Client: A loop glycine, with no side chain to cover its backbone, lies in the site I want to bind on a CoA-binding protein from Actinomycetota.

The target sequence is: MESLKDKNKTIALVGASNDPTKYGNKILLNLKSKGFNVVPINNKEEEIDGSPSYRSVTDIKDCPSIINFVVPPNIGIEITKDLVEKGYDNFWYQPGAESEEISNYLKEQGKNYIDDQCIMVVAK

My starting minibinder, 82 residues long, is: RLLRAANRLYLFMRREFRRHGGELSKEQIVALISEFARREAEFGRRYPDFFAQLKELIADRKTPPTFFEFNAIMFALAFRLQ

The two are predicted to dock like this:
């Protein structure tokens, strides 16, 4: 919540897409239109909406204030575990990207997460 | 706001998917969207096109969506119609 008040902070969007019909594209465009610094994370694209895309959150130089997930939870759980092991925090799962498995893991690891709100509703 | 209605529908559908072992038929999803719009009359009256188009998108699919796919469809539609 407080991270959304400082638009200079980095939002890593895991599952960003160039496909305009996809959820990850809608989120990217919505947040960019509001002036947020959104870094797309996608393991197949080198550029998304004119921005460099990174294969992993670990490849961006800035520590993201929010890691926003818009991938199926069976994919998201593996990425979550990797990032937690590497010391990342502040996870946010889009509607449908969360699961009880993910939230239970994050609770066990003492991590901050949001898993019941669409970021497009909250971000101003 | 339409996105707030979409977030409320998301949480309603999360409960229903979980109650049914993580899977729902297209017919079940369509019926639940109608039930939500009826119970949340403020949203149902204010956004009838959203609920009608969402049900049509679900019904037109070859197979039932996963919960992820349902929410991807719903929020893409809500964003478009806002």
């Amino acid at each position: 919540m407080e991270s959304l008040k400082d638009k200079n902070k980095t939002i890593a969007l895991v599952g960003a897409s160039n496909d305009p019909t996809k959820y990850g594209n809608k989120i990217l465009l919505n947040l960019k239109s509001k002036g947020f610094n959104v870094v797309p994370i996608n393991n197949k694209e080198e550029e998304i909406d004119g921005s460099p895309s990174y294969r992993s959150v670990t490849d961006i130089k800035d520590c993201p204030s929010i890691i926003n997930f818009v991938v199926p939870p069976n994919i998201g759980i593996e990425i979550t575990k990797d990032l937690v092991e590497k010391g990342y925090d502040n996870f946010w799962y889009q509607p449908g990207a969360e699961s009880e498995e993910i939230s239970n893991y994050l609770k066990e690891q003492g991590k901050n997460y949001i898993d019941d709100q669409c970021i497009m509703v909250v971000a101003k | 706001r339409l996105l707030r209605a979409a977030n409320r529908l998301y949480l309603f559908m999360r409960r229903e998917f979980r109650r049914h072992g993580g899977e729902l038929s297209k017919e079940q999803i369509v019926a639940l969207i109608s039930e939500f719009a009826r119970r949340e009359a403020e949203f149902g009256r204010r956004y009838p096109d959203f609920f009608a188009q969402l049900k049509e998108l679900i019904a037109d699919r070859k197979t039932p969506p996963t919960f992820f796919e349902f929410n991807a469809i719903m929020f893409a539609l809500a964003f478009r119609l806002q």

Consultant: The binder meets that site with its first and fifth helices. All structures and binding changes here are computed by a model, not measured.

Client: What does mutating binder Arg4 to Glu do?

Consultant: The candidate is predicted to bind better and becomes the current lead. Either side chain, on the first helix, only grazes target Val121, so the contacts don't explain the gain.

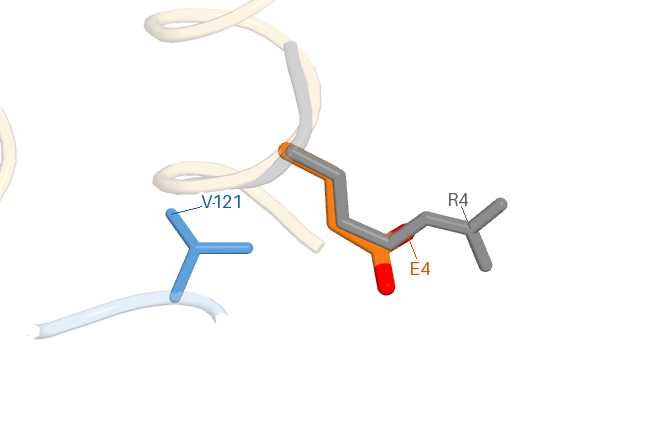
Arg4 to Glu, with the old side chain gray, the new one orange and target Val121 blue. Here and below, any dashes link polar atoms that lie close in one sampled model; the description keeps to bonds found in a majority of the models.

Client: What about Phe68 to Ser together with Phe79 to Tyr?

Consultant: That is a large predicted loss. On the fifth helix, Phe68 covers target Val70, Val71, Pro72, Gly96 and Ala97, whereas serine hardly reaches Gly96. Tyr79 keeps target Lys26 and Asn30 but loses Met120, and binder Asn71 comes off target Gly96. Uncovering the nonpolar patch is the likelier cause, though the mutations aren't separated.

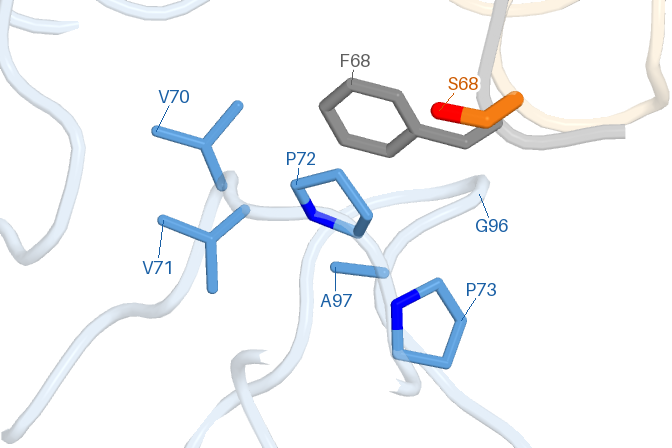
Phe68 to Ser, with target Val70, Val71, Pro72, Pro73, Gly96 and Ala97.

Client: And Tyr10 to Glu?

Consultant: It is far less likely to bind, by the model. This first-helix tyrosine rests against target Pro95, Glu98 and Asp116, and hydrogen-bonds to Glu98 and the Asp115 backbone. The candidate can't be placed reliably, but an acid would plausibly be repelled by those acidic neighbours.

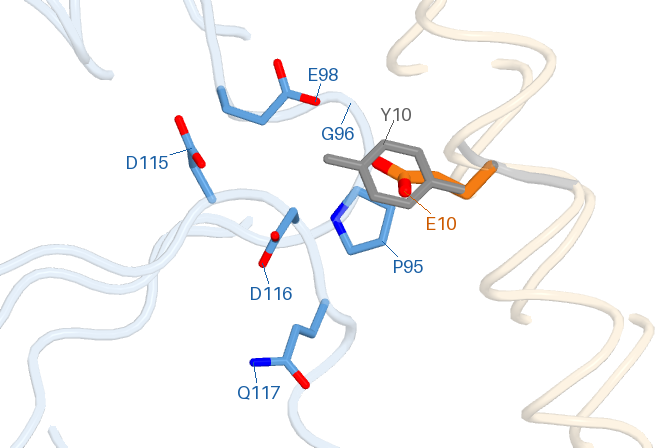
Tyr10 to Glu, laid onto the earlier design's pose, with target Pro95, Glu98, Asp115 and Asp116.

Client: How does Tyr10 to Gln fare?

Consultant: It is a poorer predicted binder than the current lead. Glutamine still touches target Pro95 and bonds to the Asp116 backbone, but loses the links to Glu98 and Asp115. Binder Phe68 picks up target Tyr23, while binder Asn71 leaves target Gly96. A neutral side chain seems less harmful than an acid, yet no substitute for the ring.

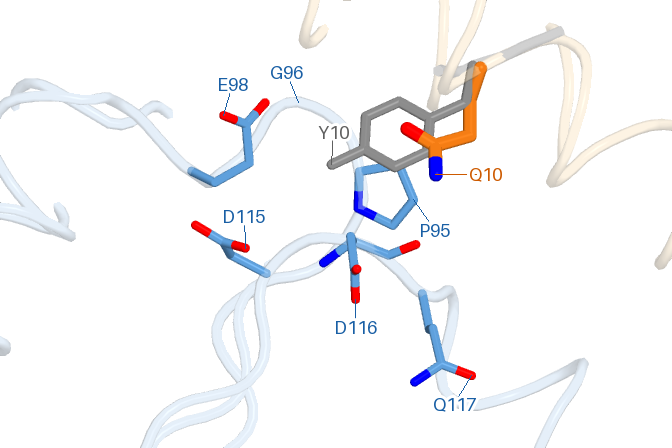
Tyr10 to Gln, with target Pro95, Glu98, Asp115 and Asp116.

Client: What happens with Leu3 to Ile?

Consultant: It is predicted to bind worse. Near the start of the first helix, leucine only brushes target Met120 and Val121, while isoleucine sits against both. That closer contact leaves the loss unexplained.

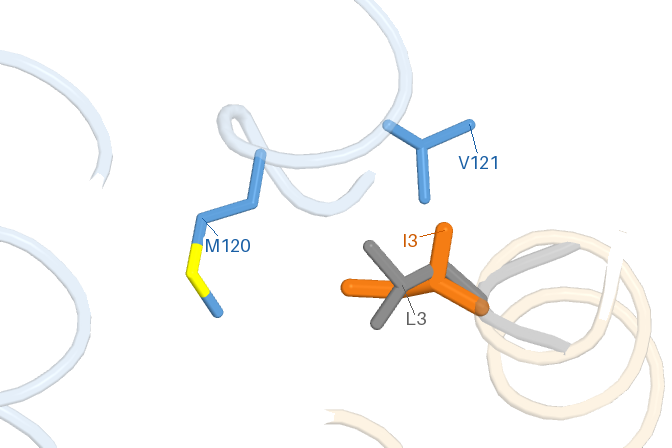
Leu3 to Ile, with target Met120 and Val121.

Client: And Phe43 to Ile with Asp60 to Ser?

Consultant: The pair gives a predicted gain, and both join the current lead. These positions, on the third and fourth helices, have no lasting contact with the target before or after. Binder Leu3 now settles on target Met120, so the effect may be indirect, and neither mutation can be credited alone.

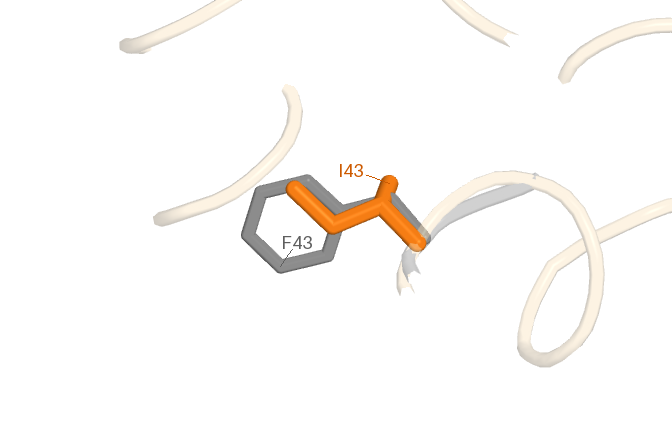
Phe43 to Ile, with no target residue close enough to be drawn.

Client: What does Asn7 to Thr do?

Consultant: The candidate is predicted to bind much worse. From the first helix, Asn7 hydrogen-bonds to the target backbone at Asp116 and Cys118. Threonine merely skims those residues and Val121, and binder Leu3 loses target Met120. Its shorter reach probably can't reproduce the bonds of an amide, which both donates and accepts.

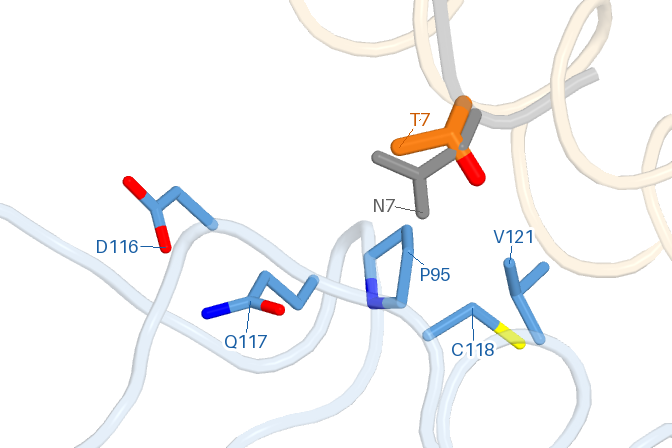
Asn7 to Thr, with target Asp116, Gln117, Cys118 and Val121.

Client: How about Leu3 to Ile combined with Asn71 to Thr?

Consultant: That makes a far poorer predicted binder. Position 3 trades target Met120 for Val121. On the fifth helix, Thr71 keeps asparagine's contacts with target Pro95 and Gly96 and adds a bond to the Pro95 backbone, so the contacts hardly explain the drop. Ile3 alone costs less in an earlier lead, which suggests that threonine contributes.

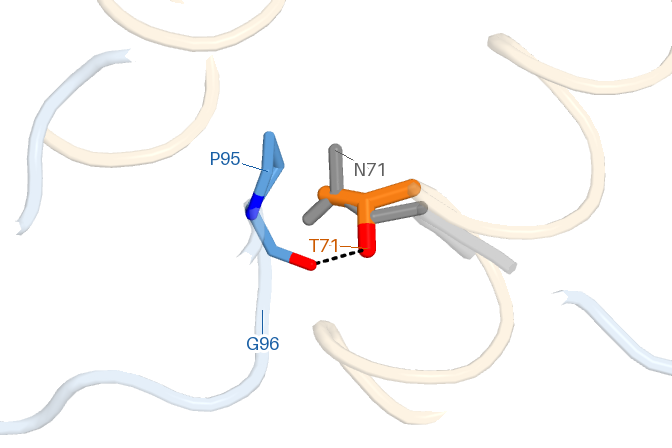
Asn71 to Thr, with target Pro95 and Gly96.

Client: And Arg1 to Val with Ala72 to Leu?

Consultant: By the model, binding becomes much less likely. Valine removes a positive side chain at the binder's tip, near target Lys124, which ought to help, and makes no stable contact itself. Leu72, on the fifth helix, meets target Tyr23 as alanine does, while binder Leu3 loses target Met120. Leucine may fit poorly against Tyr23, but that isn't isolated.

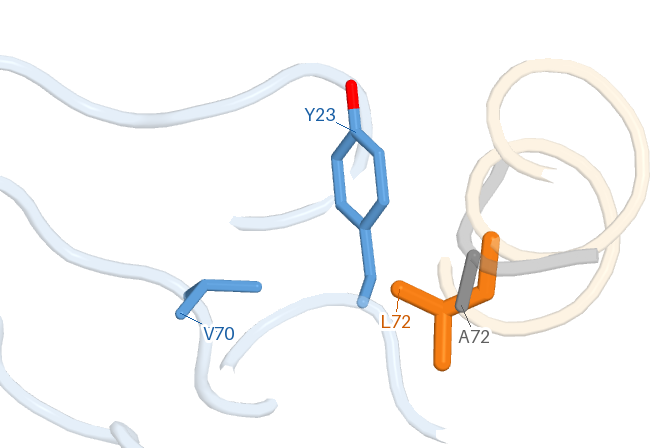
Ala72 to Leu, with target Tyr23 and Val70.

Client: What about Arg14 to His with Phe68 to Val?

Consultant: The predicted loss is large. First-helix Arg14 forms a salt bridge with target Glu98 and bonds to the Asp115 backbone, while binder Phe68 covers the nonpolar patch. The model finds no dependable placement for this candidate. Both replacements are shorter and histidine is mostly uncharged, so either could be responsible.

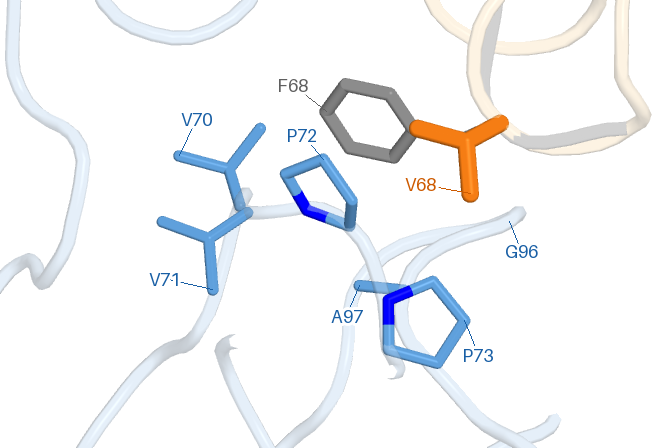
Phe68 to Val, laid onto the earlier design's pose, with target Val70, Val71, Pro72, Gly96 and Ala97.

Client: How does Arg80 to Asp fare?

Consultant: It is a better predicted binder and becomes the current lead. Arg80, on the fifth helix, has no consistent partner on the target, whereas aspartate forms a salt bridge with target Lys26. Offering that lysine an opposite charge likely accounts for the gain.

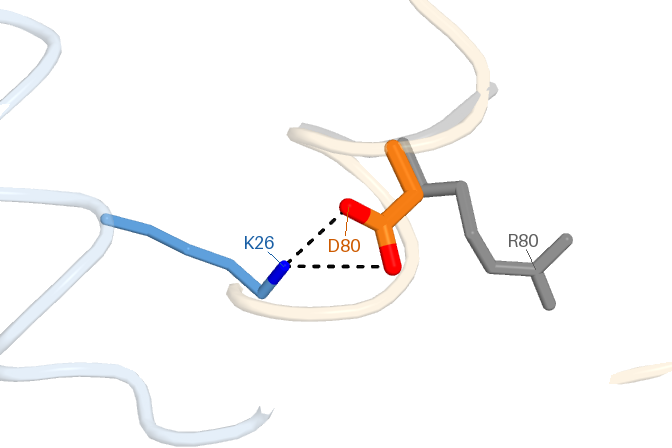
Arg80 to Asp, with target Lys26.

Client: And Ala72 to Glu with Phe75 to Val?

Consultant: This candidate is predicted to bind far worse. Fifth-helix Phe75 spans target Tyr23, Pro95 and Cys118, but valine reaches only Tyr23. Glu72 stays on target Tyr23, bonds to its backbone and adds Lys22, and binder Phe68 also gains that tyrosine. However, binder Leu3 loses target Met120, and binder Asp80 loses its salt bridge. The missing ring may matter most, though glutamate could share the blame.

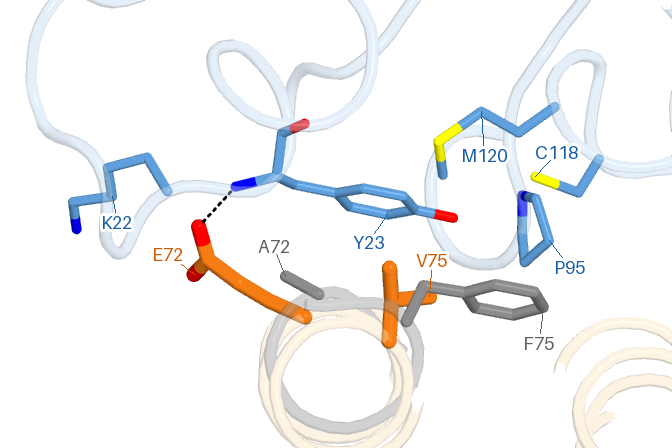
Phe75 to Val and Ala72 to Glu, with target Lys22, Tyr23, Pro95, Cys118 and Met120.

Client: What does Glu4 to Val do?

Consultant: Predicted binding is about the same, so Glu4 stays. Both residues only graze target Val121, whose backbone now gains a hydrogen bond from binder Arg1. The earlier gain at position 4 therefore seems to come from removing arginine more than from adding an acid.

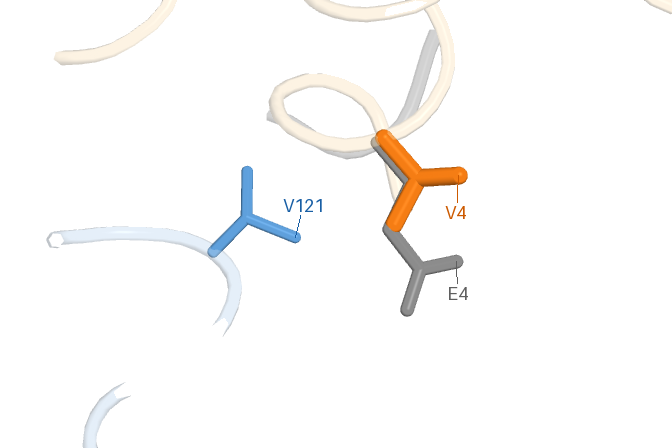
Glu4 to Val, with target Val121.

Client: And Phe79 to Glu?

Consultant: It is about as likely to bind, by the model, and the current lead keeps Phe79. Glutamate lies along the same target residues, Lys26, Asn30 and Met120, and adds a hydrogen bond to Asn30. This partly polar surface apparently doesn't require a ring.

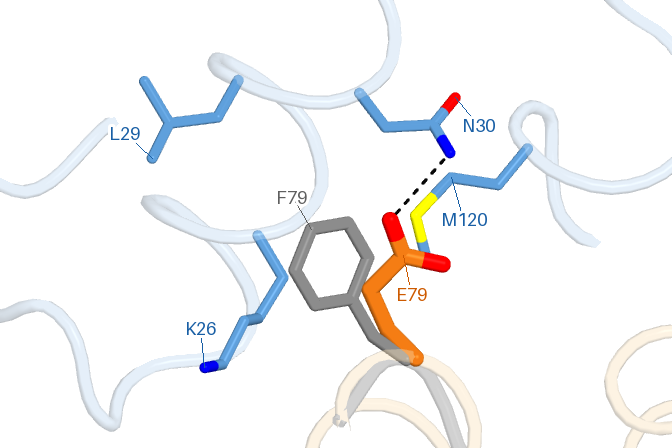
Phe79 to Glu, with target Lys26, Leu29, Asn30 and Met120.

Client: What about Phe67 to Asn with Ala72 to Asn?

Consultant: There is little predicted change, and neither is carried forward. Fifth-helix position 67 exchanges contact with target Gly96 for a hydrogen bond to Glu98, while binder Asn72 stays against target Tyr23. Binder Arg14 gains a salt bridge to target Asp115, and binder Tyr10 loses its bond to target Glu98. These shifts may cancel.

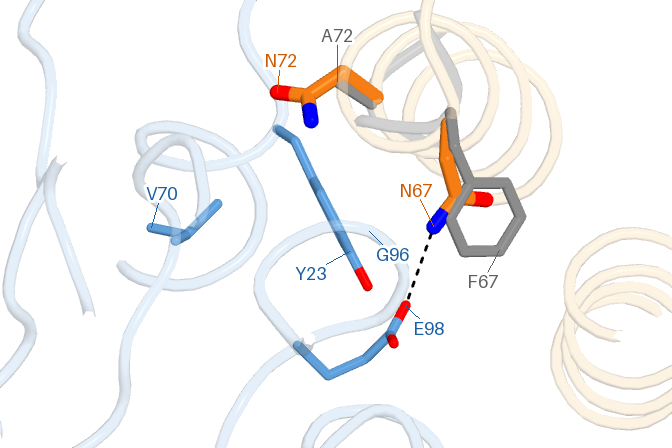
Phe67 to Asn and Ala72 to Asn, with target Tyr23, Val70, Gly96 and Glu98.

Client: How does Asn71 to Lys fare?

Consultant: It is a much poorer predicted binder. Asparagine nestles against target Pro95 and Gly96, and with lysine no trustworthy arrangement emerges. A long, charged side chain probably has no room so close to the target's backbone.

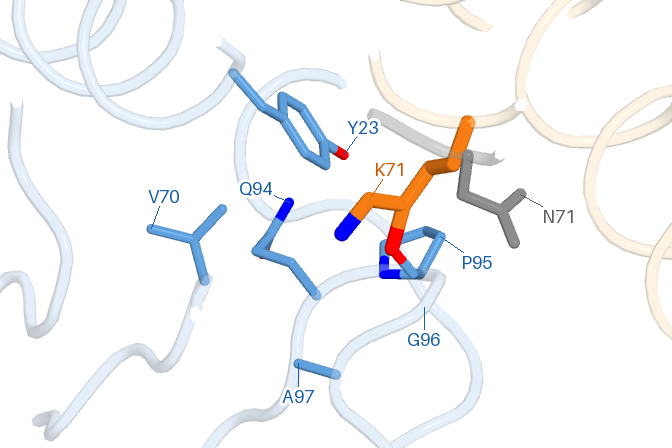
Asn71 to Lys, with target Tyr23, Val70, Gln94, Pro95, Gly96 and Ala97.

Client: And Arg14 to Glu with Asp80 to Thr?

Consultant: Together they bring a large predicted loss. Glu14 gives up the salt bridge to target Glu98 and the bond to the Asp115 backbone, leaving a like charge just touching Glu98. Thr80 scarcely reaches target Lys26, so that salt bridge goes too. Binder Asn7 also loses its bond to target Asp116, and binder Arg18 leaves target Glu100. Either broken charge pair could contribute.

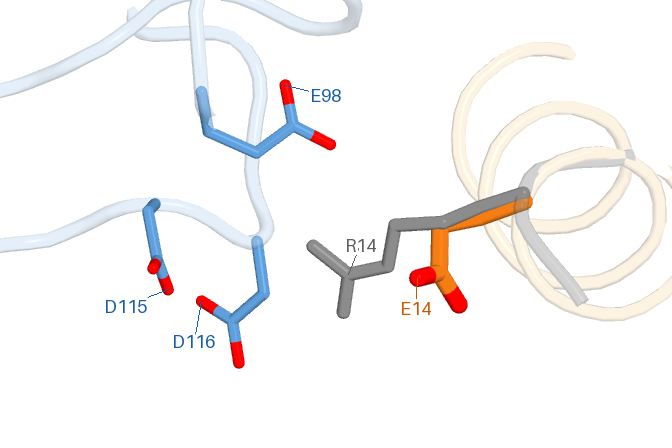
Arg14 to Glu, with target Glu98, Asp115 and Asp116.

Client: Which design comes out best overall?

Consultant: The one carrying Arg4 to Glu, Phe43 to Ile, Asp60 to Ser and Arg80 to Asp. It is predicted to bind far better than the start, with a confidently modelled interface.

Its sequence is: RLLEAANRLYLFMRREFRRHGGELSKEQIVALISEFARREAEIGRRYPDFFAQLKELIASRKTPPTFFEFNAIMFALAFDLQ

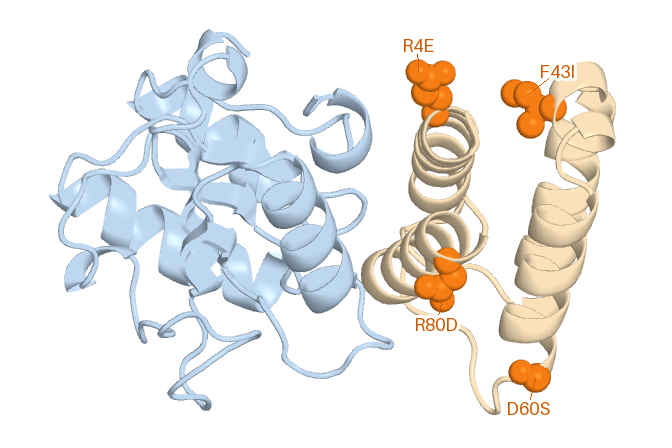
The final complex, with the target pale blue, the binder pale orange and side chains that differ from the start as orange spheres.

Client: So what does this target want from a binder?

Consultant: On the binder's first helix, the predictions favor an amide at position 7 for the target's backbone, tyrosine at 10 against target Pro95 and Glu98, and leucine over isoleucine at 3. On the fifth, they favor a compact asparagine at 71 beside target Gly96 and an acid at 80 for target Lys26. Paired mutations also point, less directly, to arginine at 14 for target Glu98 and aromatic rings at 68 and 75 for the nonpolar surfaces.

Binder position 79 tolerates glutamate, and position 4 takes glutamate or valine in preference to arginine. The predictions argue against acids facing target Glu98, Asp115 and Asp116, against lysine at binder position 71, and against shrinking the central rings.